The surface this binder covers is a stretch of helices and adjoining loops, with hydrophobic, polar and charged side chains, on a phosphate ABC transporter substrate-binding protein from Thalassotalea. The sequence shown may be just one domain of it.

Target: MRNVKGLLILVLWLFAPLSWGQEDMVVVMSKGTPIQTLSKSEVIDIFMGKYTAFPNGELAIAVELSGEPEIRQLFYKKLINRSLASVNAYWARLKFSGRKRSVVDQDSVGEVIAYLEKNPLAIGYIPISSLNDSLKVVYRLNE

Starting 77-residue minibinder: ETFWMRFFDLIDSDDFTMESAIEIFKDFLKERPKASREEQEEFYKDLRANLKYKIKNGLAPPFSEEEFDEEILKLIQ

Structure prediction before any mutation:
């Protein structure tokens, strides 16, 4: 029996940590924001809360990347270790009780960036490869 | 592990007891020492929504909604 297939599997294992195609996600705001950095707990409060304020007391405008479900799923998996289905179930339970949440939905990373540039208290998430000079990283998911 | 991770574990589990509800609310207060009364009331409502959902789906915990309200509202600062 030749072990040629075993060699290919071994090579794939060597690249697995670096070749998943996953990249770091960043939580970003406009560079004009008065916010410096946020803790993981503060980011979770903003994206999972109904009424949230930054540590400086100003109200956050959470931007949801609704049109990019794969990026959105990765964000919540990294942030709270939950599937997108679990996150959606949480909000459905709250809606059942007559509670309402307001977020700004955007269809693409480009639209998120454009919204953040116009709104200093808006906060969003993007892949690090999409970062540009107009944005400030306030939290980095997973190192 | 963040407070939110513990919260999600609680509401997804079969272990939604009065003791665990009190504990998670106290954990909220400890990790959010600047939470306004309004923010505390919002968290109380989140817990209550999950209780009502479990009752509707036949997963009634060993306490009533009234007992829940009496115990948790005492914790609001």
């Amino acid at each position: 029996m030749r072990n040629v297939k075993g060699l290919l599997i071994l090579v794939l294992w060597l690249f697995a940590p670096l070749s998943w195609g996953q990249e770091d996600m960043v939580v970003v705001m406009s560079k004009g924001t008065p916010i410096q950095t946020l803790s993981k707990s503060e980011v979770i409060d903003i994206f999972m809360g109904k009424y949230t304020a930054f540590p400086n007391g100003e109200l956050a405008i959470a931007v949801e990347l609704s049109g990019e479900p794969e990026i959105r799923q990765l964000f919540y998996k990294k942030l709270i270790n939950r599937s997108l289905a679990s996150v959606n179930a949480y909000w459905a339970r709250l809606k059942f009780s007559g509670r309402k949440r307001s977020v700004v939905d955007q269809d693409s990373v480009g639209e998120v960036i454009a919204y953040l540039e116009k709104n200093p208290l808006a906060i969003g998430y993007i892949p690090i490869s999409s970062l540009n000079d107009s944005l400030k990283v306030v939290y980095r998911l997973n190192e | 592990e963040t407070f939110w991770m513990r919260f999600f574990d609680l509401i997804d589990s079969d272990d939604f007891t009065m003791e665990s509800a009190i504990e998670i609310f106290k954990d909220f207060l400890k990790e959010r020492p600047k939470a306004s009364r309004e923010e505390q009331e919002e968290f109380y409502k989140d817990l209550r929504a999950n209780l009502k959902y479990k009752i509707k789906n036949g997963l009634a915990p060993p306490f009533s909604e009234e007992e829940f309200d009496e115990e948790i509202l005492k914790l609001i600062q």

All structures and binding effects here are computed estimates, and it would take experiments to confirm them. Substitutions always refer to the binder.

Round 1 makes D27E in helix 2. The starting design has no reliable placement on the target, so Asp27 has no assignable partners. The variant ranks about the same and is not kept. Lengthening this acid by one carbon leaves the placement just as uncertain.

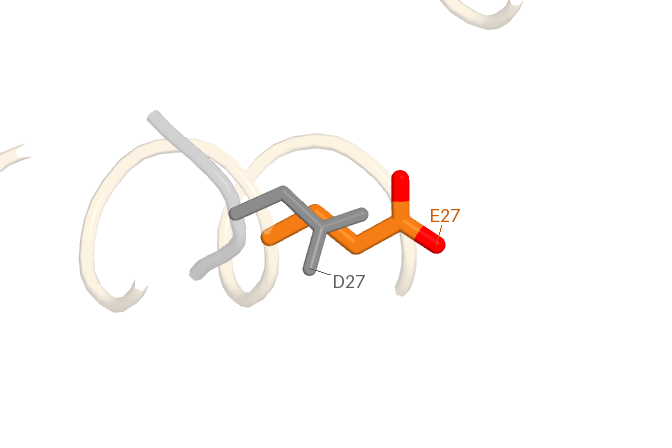
D27E has no target residue near enough to draw; close-ups show the old side chain in gray, the new in orange and target residues in blue. Each close-up shows one of several predicted models, with close polar atoms joined by dashes; the text counts only contacts that most of the models share.

Round 2 tries W4R/I55A, in helices 1 and 3, where the old contacts are likewise undefined. The pair is far superior by the score and becomes the best design so far. A defined complex appears, with Arg4 lying against target Ile44, Asp45 and Met48 and forming a salt bridge to Asp45. Ala55 makes no consistent contact. Arginine plausibly suits this spot because its stem can cover hydrophobic groups while its tip pairs with the acid, though the two substitutions share the credit.

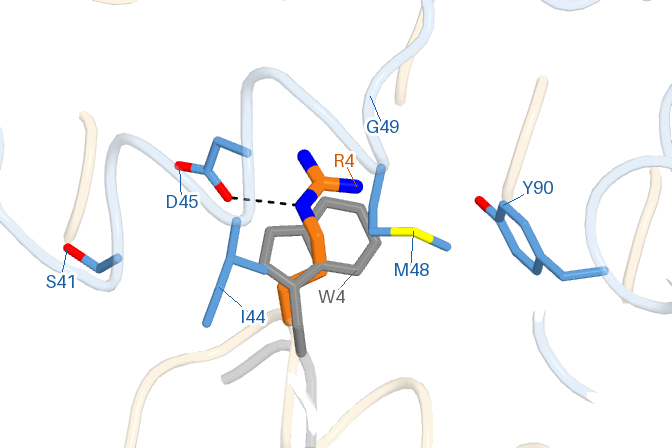
W4R with target Ser41, Ile44, Asp45, Met48, Gly49 and Tyr90.

Round 3 combines I11S/A49S. Ile11, in helix 1, rests on target Tyr90, and Ala49, in helix 3, grazes target Leu94, Ser97 and Arg99. The variant ranks far worse and has no dependable placement. Both positions become more polar, which may weaken packing, but this round cannot separate their effects.

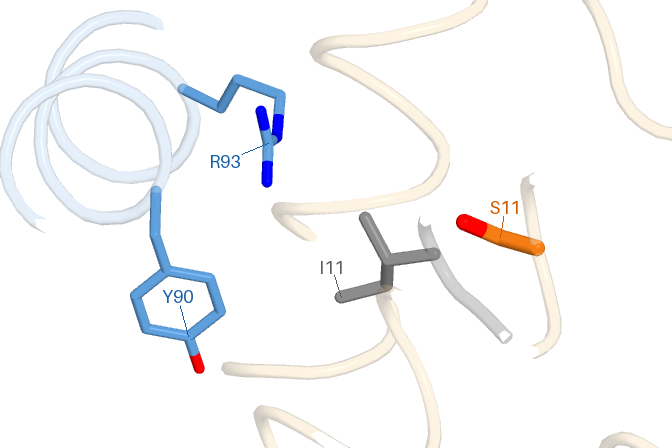
I11S overlaid on the earlier pose, beside target Tyr90 and Arg93.

Round 4 brings E41I/K45E/A49S to helix 3. Glu41 has no regular partner, Lys45 lies against the similarly charged target Arg99, and Ala49 has the light contacts just described. The combination underperforms badly in silico. No reliable complex remains to show whether Glu45 benefits from the nearby arginine, or which substitution does the harm.

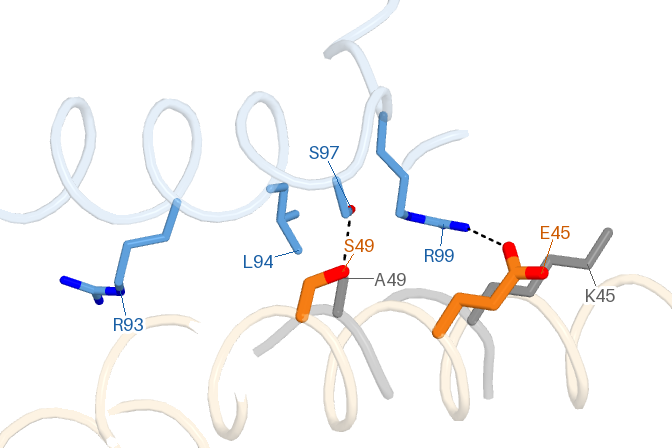
A49S and K45E with target Arg93, Leu94, Ser97 and Arg99.

Round 5 tests K45L, replacing the lysine beside target Arg99 with a neutral hydrocarbon. By the model, this design is much less likely to bind, and its position on the target is unresolved. Removing a like charge is evidently not enough. Leucine may be a poor neighbor for the charged arginine, though no contacts are available to check that.

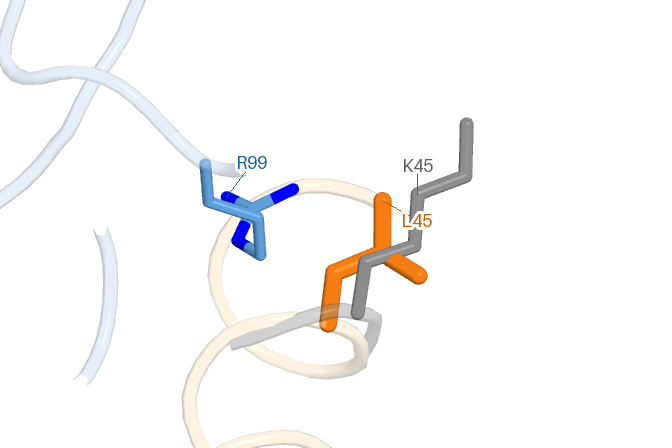
K45L next to target Arg99.

Round 6 isolates A49S, at the alanine that brushes target Leu94, Ser97 and Arg99. It is computed to be strongly unfavorable, with no well-defined complex. This substitution could therefore account for the losses in rounds 3 and 4. Serine favors helices less than alanine does, but such faint contacts do not explain so large a drop.

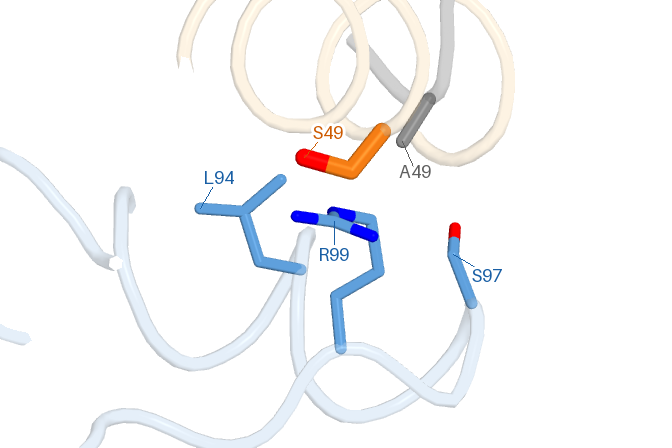
A49S overlaid on the earlier pose, with target Leu94, Ser97 and Arg99.

Round 7 isolates I11S, removing the isoleucine that rests on target Tyr90. The design ranks worse. Ser11 only skims target Arg93, and the binder shifts: Phe3 leaves target Asp45, while Arg4 loses its packing on Ile44 and Asp45 and approaches the positive Arg99. Binder Glu1 gains a salt bridge to target Arg82, and Met5 reaches target Met48. In this background, isoleucine seems to help hold helix 1 in position.

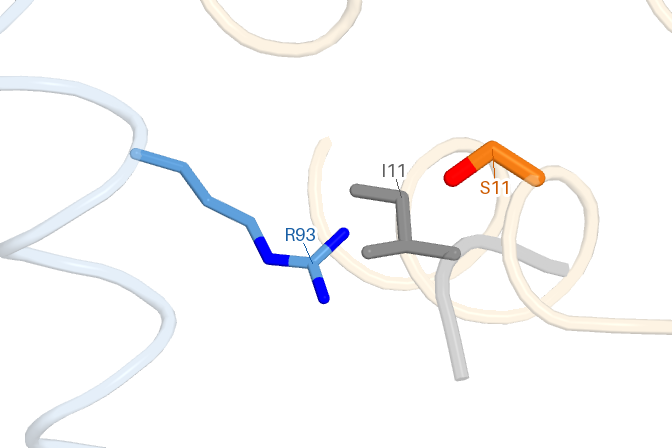
I11S beside target Arg93, with the old binder overlaid on the new pose.

Round 8 applies F7M/D12M/Y53T. In helix 1, Phe7 sits against target Tyr90 and Asp12 pairs with target Arg82, while Tyr53 in helix 3 leans on target Arg93. The result is far inferior by the score, and the placement becomes uncertain. Losing aromatic surface and losing the charge pair are both plausible causes.

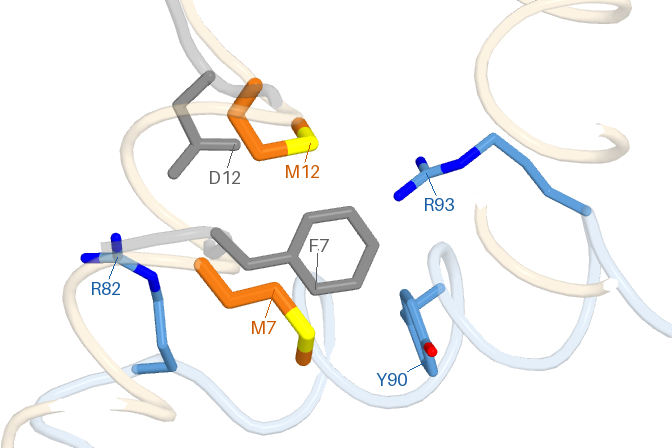
D12M and F7M overlaid on the earlier pose, with target Arg82, Tyr90 and Arg93.

Round 9 makes Y53L, changing only the tyrosine against target Arg93. The variant ranks much worse and settles into no clear position. An aromatic ring can offer arginine a flat face and a cation-pi attraction, which neither leucine nor the previous round's threonine supplies, so the ring may be what matters.

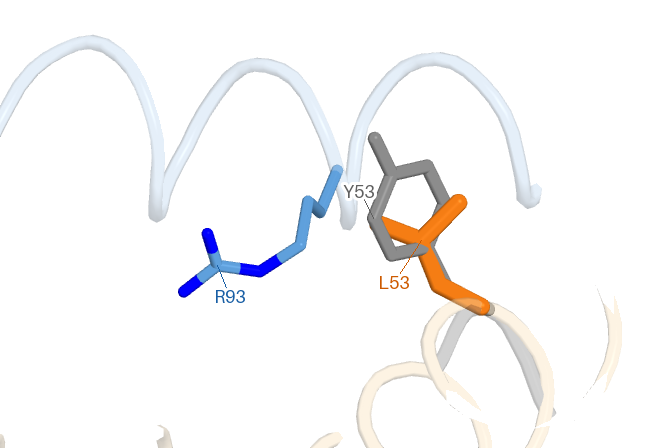
Y53L overlaid on the earlier pose, beside target Arg93.

Round 10 pairs M5K/E39F. Met5, in helix 1, touches target Ile44 and Ile80. Glu39, in helix 3, meets target Tyr51 and Ala53 and hydrogen bonds to the Ala53 backbone. The model rates binding as far less likely and finds no convincing arrangement. Lysine would put charge against hydrocarbon, and phenylalanine cannot make that hydrogen bond, so either could be responsible.

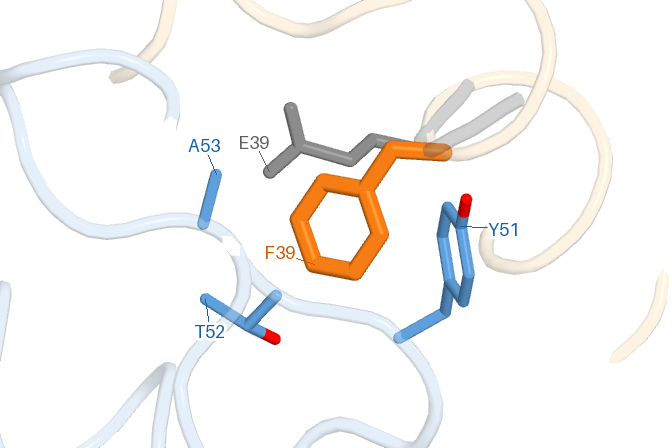
E39F overlaid on the earlier pose, with target Tyr51, Thr52 and Ala53.

Round 11 introduces R4H/R32L. Arg4 covers target Ile44, Asp45 and Met48, while Arg32, in a loop, hydrogen bonds to the side chain and backbone of target Ser41. Both form salt bridges to Asp45. The pair is computed to be highly unfavorable.

His4 hydrogen bonds to target Asp45 and touches Met48 and Gly49, while Leu32 hardly reaches Asp45. Binder Phe3 loses target Asp45 and Glu39 loses target Ala53, although Asp46 gains a salt bridge to target Lys50. Leaving Asp45 without its positive partners is a likely cost.

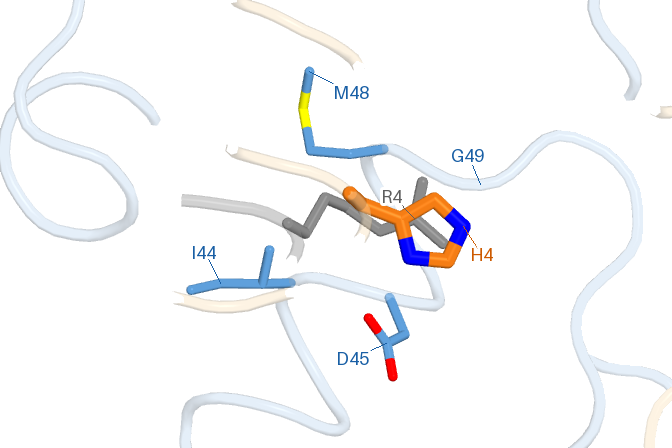
R4H with target Ile44, Asp45, Met48 and Gly49.

Round 12 uses I11E/R32A/Y53D, altering the side chains that meet target Tyr90, the Ser41 and Asp45 patch, and Arg93, respectively. It underperforms by a wide margin in silico, with no trustworthy placement. The new acids might have paired with target arginines, but a hydrophobic contact, the loop's polar bonds and an aromatic ring are all given up together.

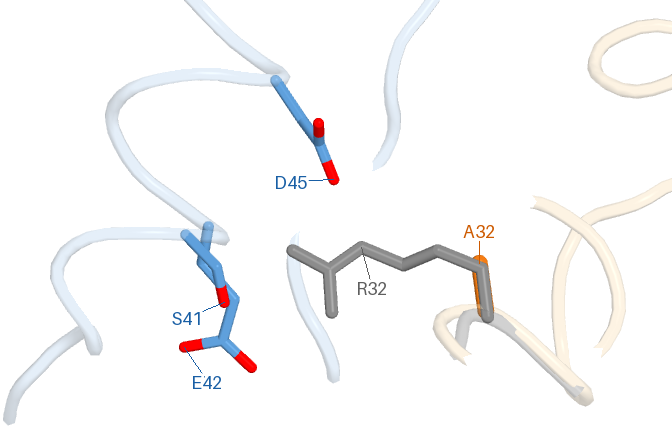
R32A overlaid on the earlier pose, with target Ser41, Glu42 and Asp45.

Round 13 makes F8L/E42N. Phe8, in helix 1, nestles among target Met48, Ile80, Arg82 and Tyr90. Binder Glu42, in helix 3, rests on target Tyr51 and engages Arg99 through a salt bridge and a backbone hydrogen bond. This design ranks far worse, and the complex is no longer well defined. Leucine may underfill the phenylalanine's space, and neutral asparagine cannot keep the salt bridge, but their shares are unknown.

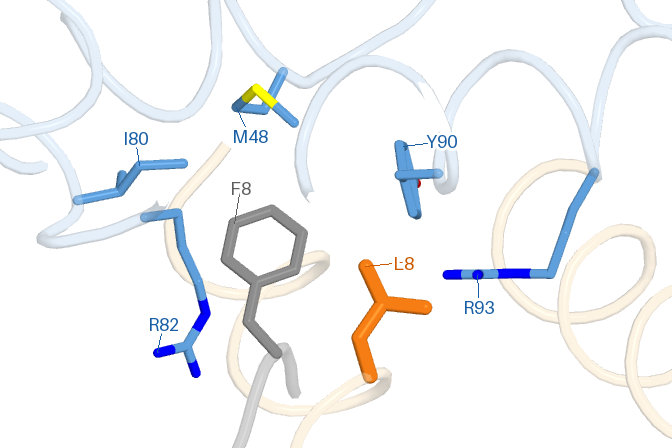
F8L overlaid on the earlier pose, among target Met48, Ile80, Arg82, Tyr90 and Arg93.

Round 14 tries D9M/R32K. Asp9, in helix 1, pairs with target Arg82, and Arg32 bonds to target Ser41 and Asp45. Binding becomes much less likely, by the model, and no reliable placement emerges. Methionine gives up the charge pair, while lysine keeps its charge but lacks arginine's broad hydrogen-bonding tip. Either loss could matter.

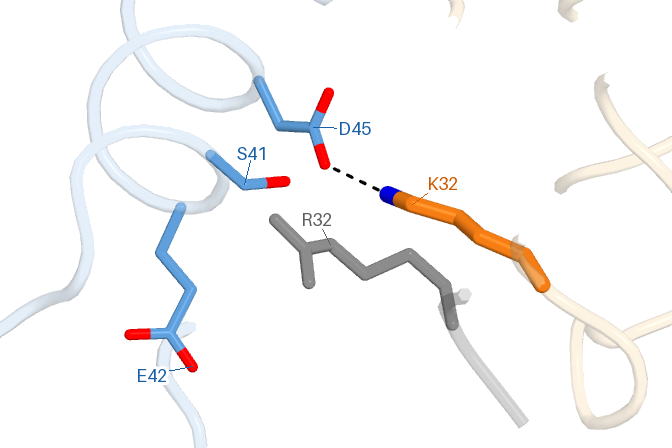
R32K near target Ser41, Glu42 and Asp45.

Round 15 combines I11S/K45E/A49S. Ile11 still rests on target Tyr90, Lys45 lies by target Arg99, and Ala49 grazes target Leu94, Ser97 and Arg99. The combination is superior by the score and takes over as the best design so far.

Ser11 now makes side-chain and backbone hydrogen bonds with target Arg93, Glu45 touches target Gly98, and Ser49 sits against target Ser97. Binder Asp12 comes to rest on Arg93, and Asp46 switches its salt bridge from target Arg99 to Lys50. Binder Glu42 trades its backbone hydrogen bond with Arg99 for packing.

The only difference from round 3 is K45E, so that substitution makes the difference when both serines are present. Reversing the charge near Arg99 may allow an arrangement that suits them, although Glu45 forms no salt bridge itself and did not rescue round 4.

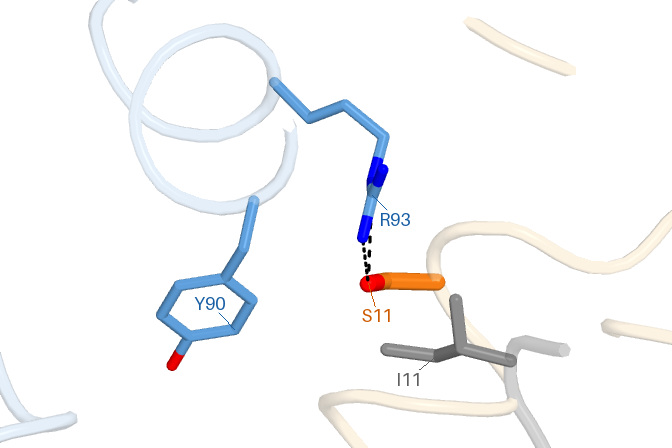
I11S with target Tyr90 and Arg93.

Round 16 tests N50I in helix 3, where Asn50 just skims target Arg93 and Leu94. It outperforms its parent in silico and is carried forward as the best design so far. Ile50 packs against both residues, probably because its hydrocarbon suits leucine and the arginine stem better than an amide does. The gain comes even though Arg32 loses its salt bridge to target Asp45 and Glu45 leaves target Gly98.

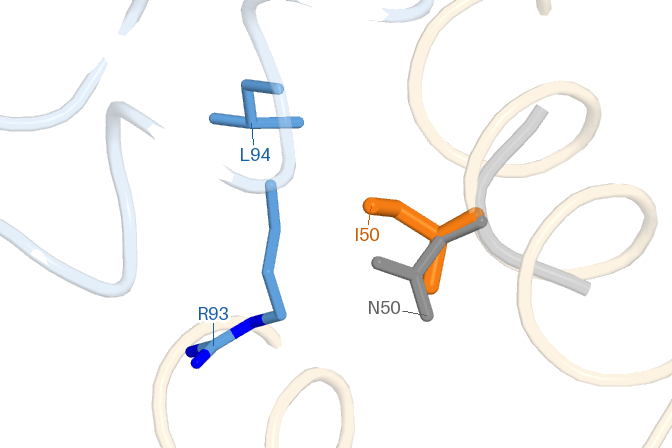
N50I beside target Arg93 and Leu94.

Round 17 applies R4K/E38V. Arg4 lies on target Ile44, Asp45 and Met48 with its salt bridge intact, and Glu38 in helix 3 touches target Tyr51. The variant is markedly inferior by the score. Both replacements keep those packing partners, but Lys4 makes no salt bridge.

Elsewhere, binder Arg32 regains its bridge to target Asp45, Asp46 pairs with target Arg99, and Glu42 swaps packing on Arg99 for a backbone hydrogen bond. Binder Phe7 loses target Leu94, and Glu39 loses target Tyr51. Together with round 11, this suggests a preference for arginine at position 4, though neither round changes it alone.

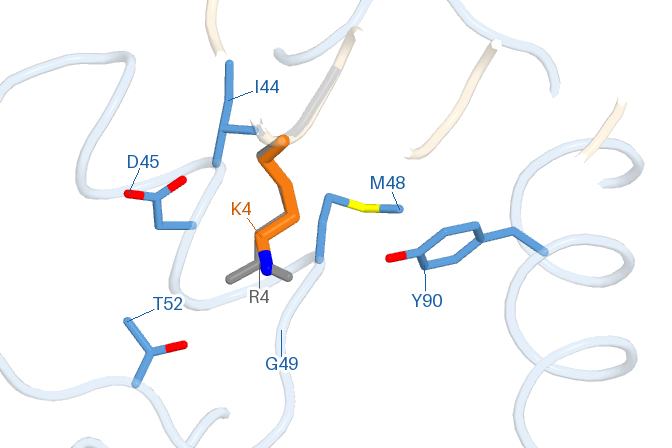
R4K with target Ile44, Asp45, Met48, Gly49, Thr52 and Tyr90.

Round 18 makes S49Y, enlarging the side chain against target Ser97. The design ranks about level with the best so far and is not adopted. Tyr49 reaches target Phe96 as well as Ser97, and Arg32 recovers its bridge to target Asp45. However, Phe8 loses target Ile80 and Ser11 loses its backbone hydrogen bond with target Arg93. There appears to be room for a ring, with gains and losses roughly cancelling.

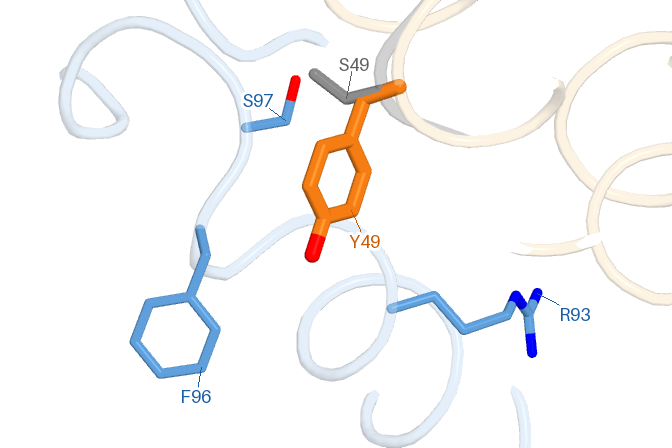
S49Y with target Arg93, Phe96 and Ser97.

Round 19 introduces D12N/E45D/I50P. Asp12 rests on target Arg93 and forms a salt bridge with it, Glu45 has no consistent partner, and Ile50 covers target Arg93 and Leu94. The set is computed to be very unfavorable, leaving no credible placement. Proline is likely to disrupt helix 3 and asparagine removes the charge pair, but no substitution can be singled out.

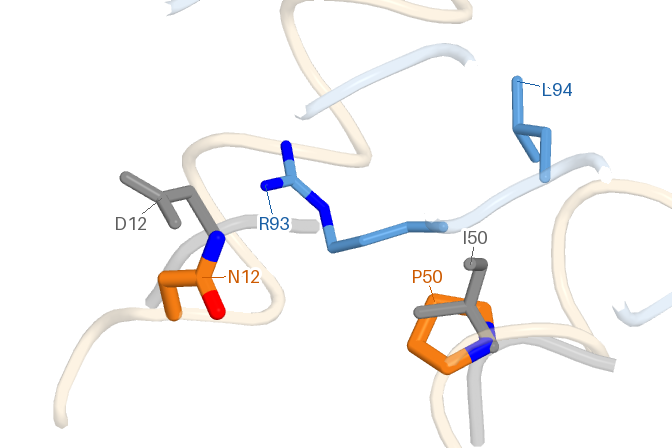
I50P and D12N overlaid on the earlier pose, with target Arg93 and Leu94.

The overall best is the round 16 design, carrying W4R/I11S/K45E/A49S/N50I/I55A. It ranks far better than the start, and its predicted interface is well defined.

Final sequence: ETFRMRFFDLSDSDDFTMESAIEIFKDFLKERPKASREEQEEFYEDLRSILKYKAKNGLAPPFSEEEFDEEILKLIQ

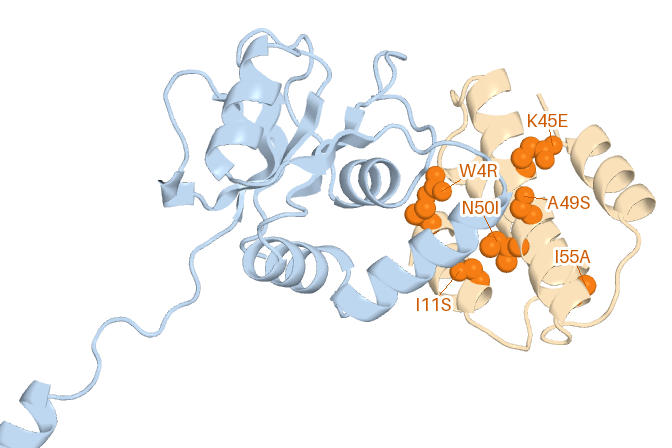
The final complex, with the target pale blue, the binder pale orange and side chains that differ from the start as orange spheres.

For this target, the predictions favor a two-helix interface with hydrophobic packing supported by matched charges. On helix 1, Arg4 spans target Ile44 and Met48 and pairs with Asp45. Met5 covers target Ile44 and Ile80, Phe7 meets Tyr90 and Leu94, and Phe8 fits among Met48, Ile80, Arg82, Ser86, Val87 and Tyr90. Acids at binder positions 9 and 12 complement target Arg82 and Arg93, with Ser11 also bonding to Arg93.

On helix 3, the favored pattern is acidic. Glu38 and Glu39 lie on target Tyr51, Glu39 bonds to the target Ala53 backbone, and Glu42 and Asp46 pair with target Arg99 and Lys50. Position 50 does better with isoleucine than asparagine against target Arg93 and Leu94, while position 49 accepts serine or tyrosine in this background. Binder Arg32 and Tyr53 are not among the final contacts, but every earlier variant replacing either ranked far worse, so keeping them is prudent.

The predictions argue against shrinking the aromatics, neutralizing the paired acids, replacing Arg4 or putting proline in helix 3, although much of that evidence comes from combined substitutions. They also favor keeping Ser11, Glu45 and Ser49 as a set, since each serine ranks worse when introduced alone.